# Fitting a nanobody to ribosomal protein bS6

This site on small ribosomal subunit protein bS6, from Synergistota, is a mostly β-strand surface where hydrophobic side chains lie beside charged ones. A binder has to cover the greasy patches while leaving nearby charges and backbone groups either paired or in contact with water.

Target sequence: MRPYEMLVLMSAELEDHKEEIEKIEEVLTGLEGEIVKTDAWGRKRLAYPIDKKTEGFYALFTFKLSPDQLGELNRVLGLRPNVYRQMVIRLDEK

Starting nanobody (VHH): QVQLVESGGGLVQAGGSLRLSCAASGSISSNYAAGWYRQAPGKQRELVAAIDSDDFTAYADSVKGRFTLSRDNAKNTVYLQMNSLKPEDTAVYYCNVGDDDAYWGQGTQVTVSS

In silico complex, binder last:
Amino acid sequence: MRPYEMLVLMSAELEDHKEEIEKIEEVLTGLEGEIVKTDAWGRKRLAYPIDKKTEGFYALFTFKLSPDQLGELNRVLGLRPNVYRQMVIRLDEK
Amino acid sequence: QVQLVESGGGLVQAGGSLRLSCAASGSISSNYAAGWYRQAPGKQRELVAAIDSDDFTAYADSVKGRFTLSRDNAKNTVYLQMNSLKPEDTAVYYCNVGDDDAYWGQGTQVTVSS
Repeated sequence: MRPYEMLVLMSAELEDHKEEIEKIEEVLTGLEGEIVKTDAWGRKRLAYPIDKKTEGFYALFTFKLSPDQLGELNRVLGLRPNVYRQMVIRLDEK
Repeated sequence: QVQLVESGGGLVQAGGSLRLSCAASGSISSNYAAGWYRQAPGKQRELVAAIDSDDFTAYADSVKGRFTLSRDNAKNTVYLQMNSLKPEDTAVYYCNVGDDDAYWGQGTQVTVSS
């Protein structure tokens, strides 16, 4: 298990961003990941429209996961209609 | 093997500006993601700004509007322009760069006096 942070850009149109955050946390735990913390970063205006929207919402996830599960994580999150982009940052030492 | 060298830290008065650089040496893919983290005494290391392989940037709420992250892929260097600095920005700033492996620099001290 290695430490990661993941920054997720999601639709700003969600009625409750906490629900989408919880679903993403379920993806992580379903891949046998360990959630350290989750931080809502808030709304950000997009450089160009996505689905005719001009804003998105960022959330930062700090977690541990097996490196061989990163591909599946990215694939599963890519199927979620409310997730626009994810950026995974590797935290462990070289 | 990759080494990261941060530079540009220092002592500055509140309201001032600094530009941090993080230069990568060695073999690293041109599609890397990068982040700037900071750690103040007695606090946890926190993500300040990140840029992905498509040049999408994101900023922590505490620095939004004041810090700008950019990348020069020809030089394998990322920059953090820090404007309107506040004493609470005082910290050691670390560059993190990842492709297949994660790399950290040794850090550069930023001290903002009132």

Numbering is sequential along each chain, not an antibody scheme. All structures and outcomes here are computed, and none comes from an assay.

In the starting model, the binder's framework residues Tyr37, Leu47 and Trp104 together cover target Trp41, Leu60, Ile89 and Leu91. CDR2 meets the area around target Arg85, and CDR3 runs beside target Arg90. Each candidate is made from and compared with the current lead, initially this design.

## A102G

Predicted binding goes down with A102G. In CDR3, Ala102 rests against target Arg90, whereas glycine only grazes Arg90 and Asp92. Binder Asn96 gains a contact with target Ile89, but in this background that apparently does not make up for the missing methyl group. The mutation is dropped.

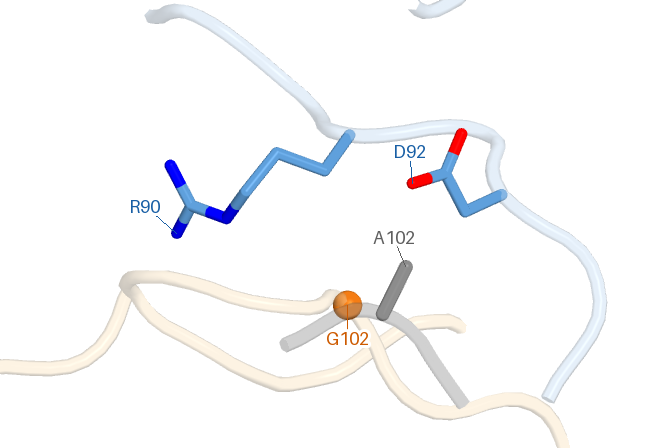
A102G beside target Arg90 and Asp92, with the old side chain in gray, the new residue in orange and the target in blue. Dashes in these pictures mark polar contacts in a single prediction; the description keeps to bonds found in a majority of the models.

## F56P and A58L

With F56P and A58L, predicted affinity worsens sharply, and neither is kept. In the lead's CDR2, Phe56 lies on target Leu9 and Arg85, and Ala58 on target Leu7 and Tyr58. The candidate cannot be placed reliably, so a lost ring, a constrained backbone and crowding by leucine are only possible causes.

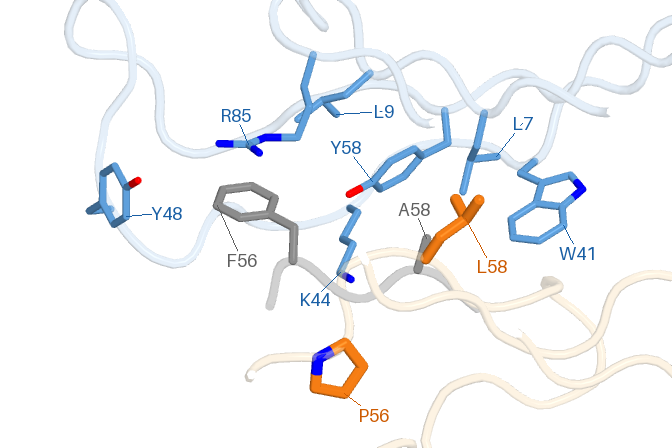
F56P and A58L overlaid on the lead's pose, near target Leu7, Leu9, Tyr58 and Arg85.

## T57I and A102T

For modelled binding, T57I with A102T is highly detrimental, and the lead stands. Thr57 in CDR2 originally skims target Lys44 and Tyr58, while binder Ala102 meets target Arg90. Both mutations add bulk, but there is no dependable pose to show which matters.

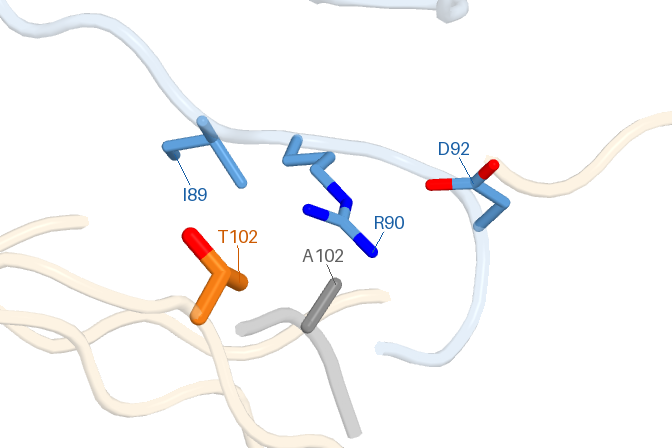
A102T with target Ile89, Arg90 and Asp92.

## A58E and A102Y

A58E and A102Y give what is predicted to be a far poorer binder than the current lead, so both are discarded. The alanines sit against target Leu7 and Tyr58, and target Arg90, respectively. Larger side chains may not fit there, though the new binding geometry is too uncertain to tell.

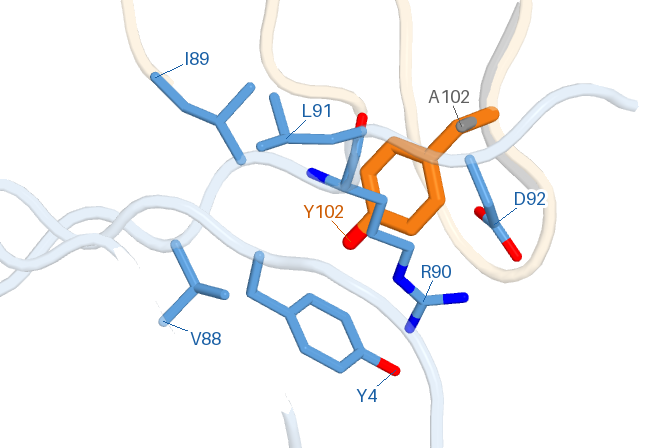
A102Y superimposed on the lead's pose, with target Tyr4 and Val88 through Asp92.

## D55G and A102T

The D55G and A102T candidate is expected to bind less strongly and is set aside. In CDR2, Asp55 has no steady partner, and glycine only brushes target Ala47 and Tyr48. Binder Thr102 still meets target Arg90. Despite some new packing elsewhere, binder Asn96 and Trp104 lose their hydrogen bonds to the backbone of target Arg90 and Leu91, a plausible source of the decline.

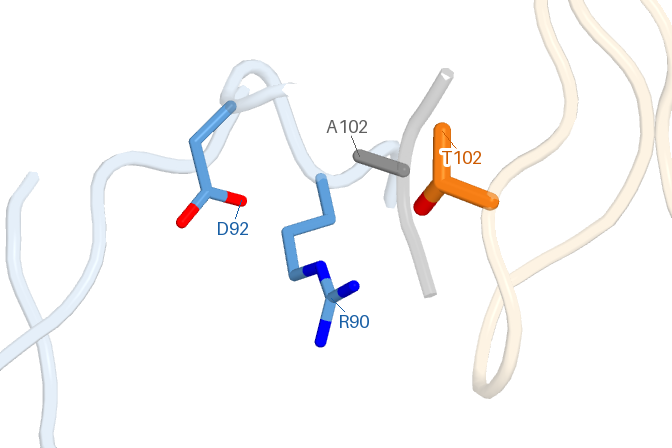
A102T next to target Arg90 and Asp92.

## D52S

With D52S, computed binding goes down, so aspartate stays. Asp52 in CDR2 forms a salt bridge with target Arg85 and touches target Met87. Serine keeps the methionine contact but cannot pair charges, which suggests that the salt bridge contributes in this lead.

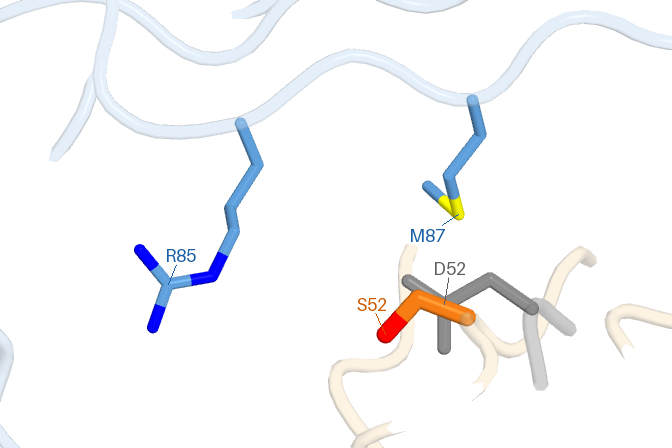
D52S with target Arg85 and Met87.

## N96E and D101S

Predicted affinity is much worse after N96E and D101S, and the lead is unchanged. In its CDR3, Asn96 hydrogen-bonds to the backbone of target Arg90, a residue that binder Asp101 hardly reaches. Glutamate lacks asparagine's side-chain hydrogen-bond donor, which could matter, but no trustworthy pose confirms this.

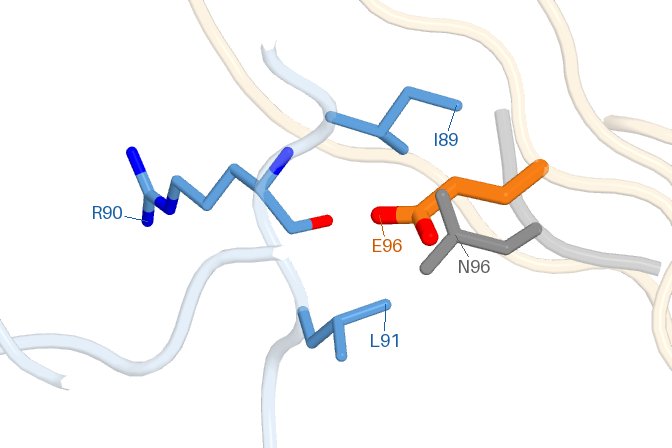
N96E alongside target Ile89, Arg90 and Leu91.

## D55G and G98T

For predicted binding, D55G with G98T is beneficial, and this candidate becomes the current lead. Binder position 55 has no stable contact before or after. In CDR3, Gly98 has none either, but threonine lies against target Ile89 and Arg90 and hydrogen-bonds to the Arg90 backbone. Its methyl and hydroxyl groups suit a strand offering both nonpolar and polar partners. Binder Leu47 and Asn96 also gain packing on target Leu7 and Ile89, respectively. The contacts point toward Thr98, although neither mutation is tested alone.

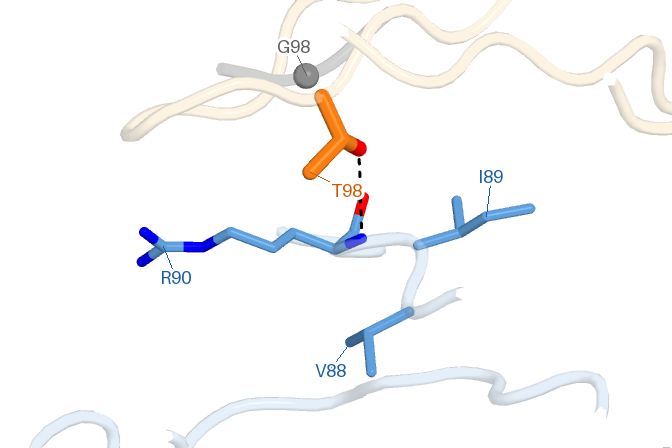
G98T with target Val88, Ile89 and Arg90.

## A102D

A102D yields a far poorer predicted binder than the current lead and is rejected. Binder Ala102 leans on target Arg90, yet an acid here leaves the complex without a reliable arrangement. Extra bulk or repulsion from nearby target Asp92 may outweigh any attraction to the arginine.

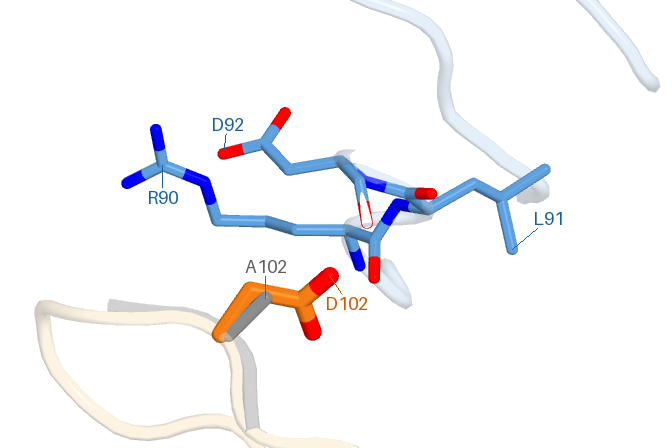
A102D laid onto the lead's pose beside target Arg90, Leu91 and Asp92.

## D101A and A102D

The D101A and A102D candidate is predicted to bind much less strongly, and it is not retained. In the lead, Asp101 grazes target Arg90 and Ala102 packs against it. Placement is again uncertain, so removing the neighbouring CDR3 charge does not appear to rescue Asp102.

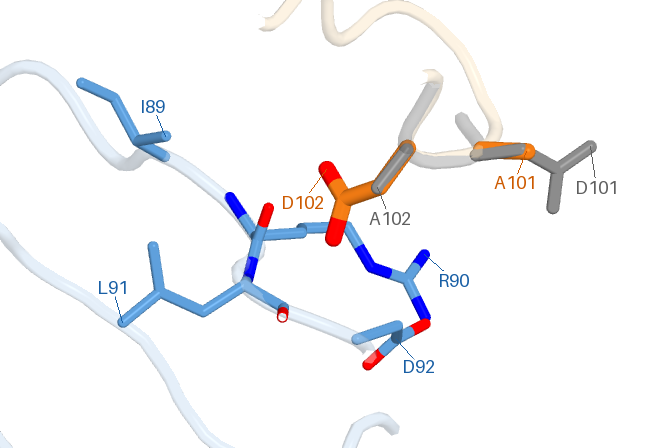
D101A and A102D overlaid on the lead's pose, with target Ile89 through Asp92.

## F56Y

Predicted binding stays about level with F56Y, and the lead keeps phenylalanine. Binder Phe56 now contacts target Leu9, Tyr48, Tyr58 and Arg85. Tyrosine instead lies against target Leu46, Tyr48, Ile50 and Arg85, adding a hydrogen bond to the Tyr48 backbone. This looks like an even trade between two ways of seating a ring.

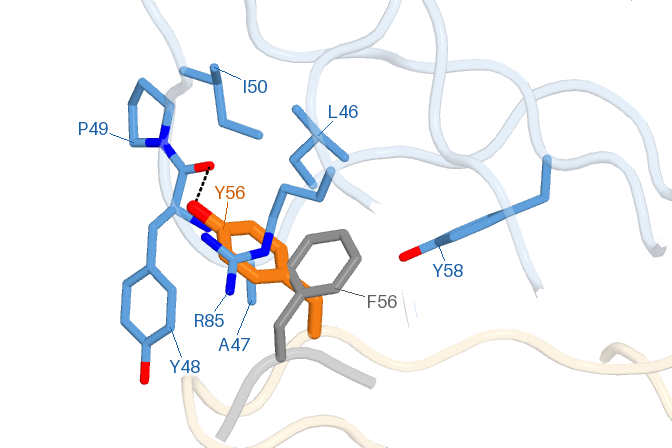
F56Y among target Leu46, Tyr48, Ile50, Tyr58 and Arg85.

## F56T and T57L

With F56T and T57L, modelled affinity worsens greatly, and both are dropped. Binder Thr56 offers a hydrogen bond to target Tyr48 in place of the ring's broad packing. Binder position 57 keeps its backbone hydrogen bond to target Tyr58. Lost aromatic coverage is the likelier explanation, though a cost from leucine cannot be excluded.

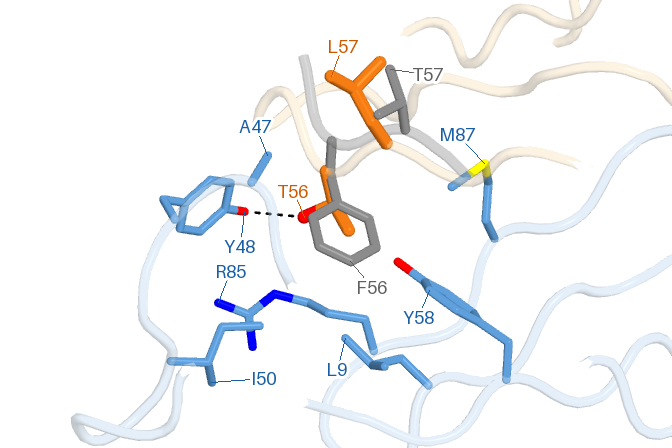
F56T and T57L with target Leu9, Tyr48, Tyr58 and Arg85.

## A102G with Gly55 and Thr98 present

For computed binding, A102G is beneficial here, and it joins the current lead. The binder gives up alanine's contact with target Arg90 for a backbone-to-backbone hydrogen bond with target Lys94. The same mutation is unfavourable in the starting design. Perhaps, with binder Thr98 now holding target Arg90, the methyl group is dispensable and glycine's flexibility becomes useful.

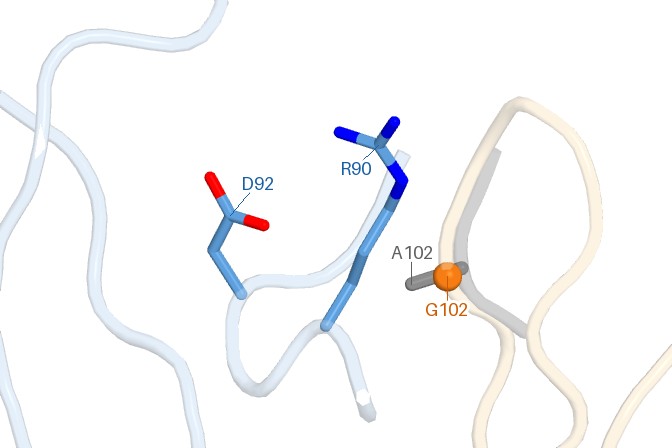
A102G near target Arg90 and Asp92.

## D54Q and G102N

D54Q and G102N make a much poorer binder in the prediction, so the lead stands. In CDR2, Gln54 loses aspartate's salt bridge to target Arg85. Binder Asn102 exchanges the bond to target Lys94 for bonds to the backbone of target Arg90 and Asp92. Binder Asp101 gains a salt bridge to Arg90, but binder Leu47 and Thr98 lose packing. The new polar contacts apparently do not repay these losses.

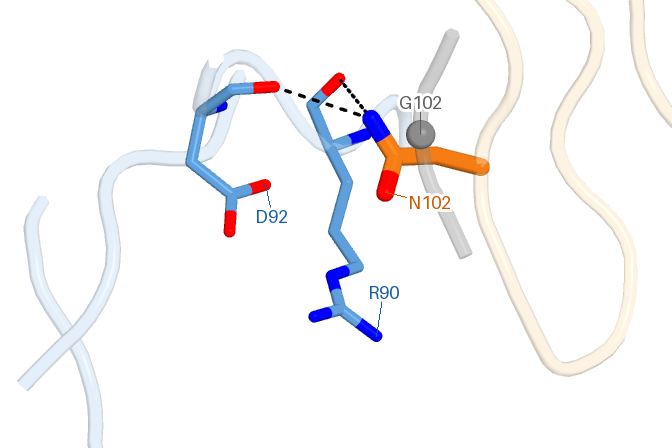
G102N beside target Arg90 and Asp92.

## A33T and A58G

The A33T and A58G candidate is expected to bind more strongly and becomes the current lead. Ala33 in CDR1 packs against target Met87, and Ala58 in CDR2 against target Trp41 and Tyr58, while both replacements make only glancing contact. These local changes do not explain the gain. Elsewhere, binder Asp101 gains a salt bridge to target Arg90 and binder Leu47 leaves target Leu7, so the binder may settle differently.

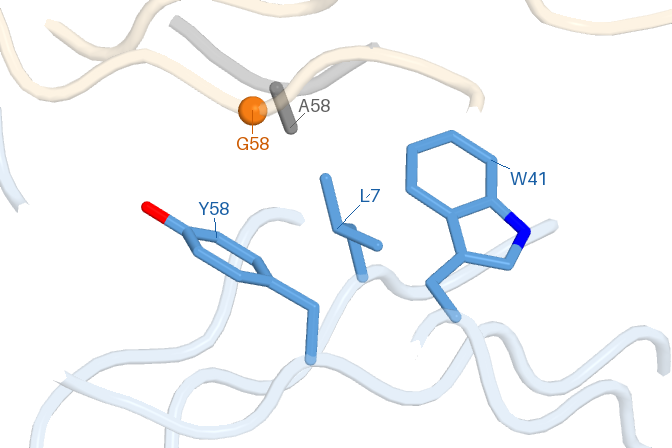
A58G with target Leu7, Trp41 and Tyr58.

## D54E and T98A

Predicted binding falls with D54E and T98A, and neither is carried forward. Binder Asp54 scarcely reaches target Arg85 in this lead, and the longer glutamate makes a salt bridge with it. Binder Ala98 still touches target Arg90 but loses threonine's hydrogen bond to that backbone and its packing on target Ile89. The salt bridge from binder Asp101 also disappears. The CDR3 losses seem to outweigh the new charge pair.

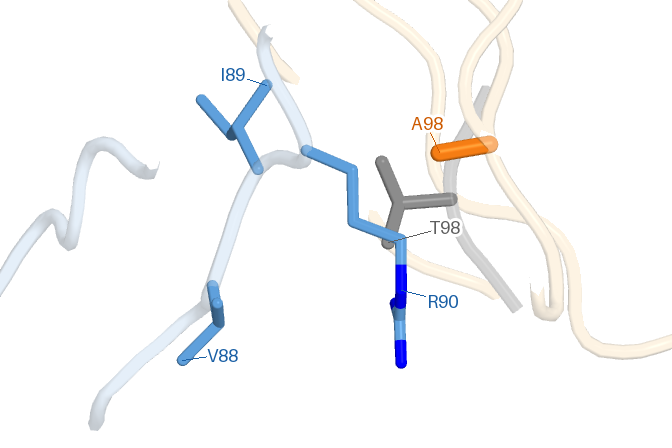
T98A beside target Val88, Ile89 and Arg90.

## G55L

Modelled affinity is roughly maintained with G55L, and glycine stays. Binder Gly55 has no lasting contact, and leucine only skims target Tyr48. Binder Thr33 and Ala50 gain packing on target Met87 without evident benefit. Position 55 appears to be peripheral.

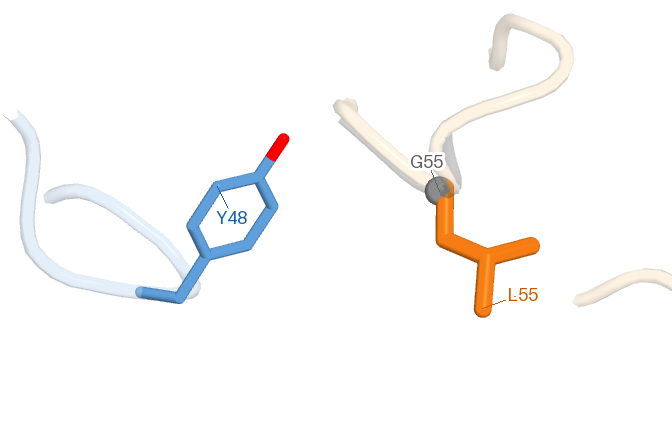
G55L near target Tyr48.

## D100Q

For predicted binding, D100Q is about neutral, leaving the lead unchanged. Asp100 in CDR3 lightly touches target Arg90, and glutamine hydrogen-bonds to it through the binder's backbone. Such a bond needs no particular side chain, which may explain the tolerance.

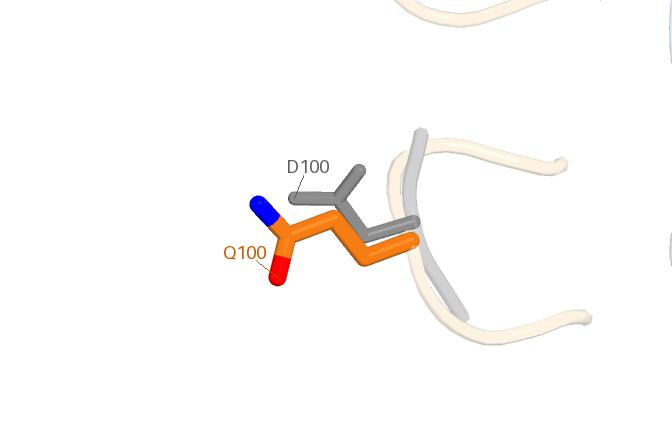
D100Q, with no target residue close enough to be drawn.

## The resulting design

The best design carries A33T, D55G, A58G, G98T and A102G. It is predicted to bind far better than the start, with a confidently modelled interface.

Final sequence: QVQLVESGGGLVQAGGSLRLSCAASGSISSNYTAGWYRQAPGKQRELVAAIDSDGFTGYADSVKGRFTLSRDNAKNTVYLQMNSLKPEDTAVYYCNVTDDDGYWGQGTQVTVSS

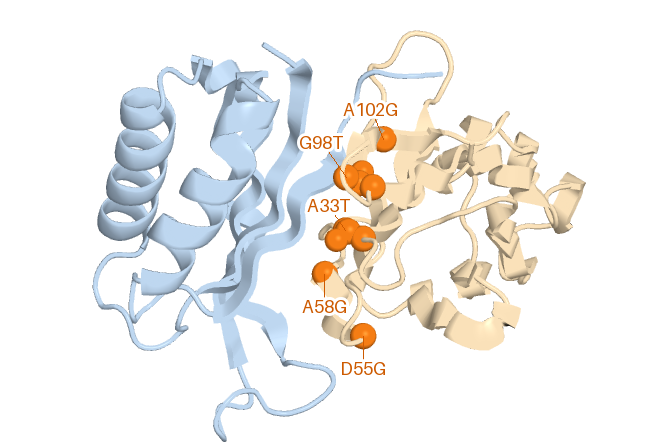
The whole final complex, with the target in pale blue, the binder in pale orange and side chains that differ from the start as orange spheres.

## What this target wants from a binder

The predictions favor hydrophobic coverage combined with hydrogen bonds to the target's backbone. Binder Tyr37, Leu47 and Trp104, never varied here, cover target Trp41, Leu60, Ile89 and Leu91. Compact polar side chains at binder positions 96 and 98, asparagine and threonine, pack against target Ile89 while bonding to the Arg90 backbone. Binder Asp101 and Asp61 pair with target Arg90 and Lys44, respectively.

In CDR2, the predictions favor an aromatic ring at 56, either phenylalanine or tyrosine. Aspartate is preferred to serine at 52, although its salt bridge is absent from the final model. Binder positions 55 and 100 look tolerant.

The main thing to avoid is bulk or negative charge at binder positions 58 and 102. Every candidate with something larger than alanine there fares worse, though only A102D shows this alone. Glycine at 102 is favored only once Gly55 and Thr98 are present, so a rejected mutation can deserve another try after its surroundings change.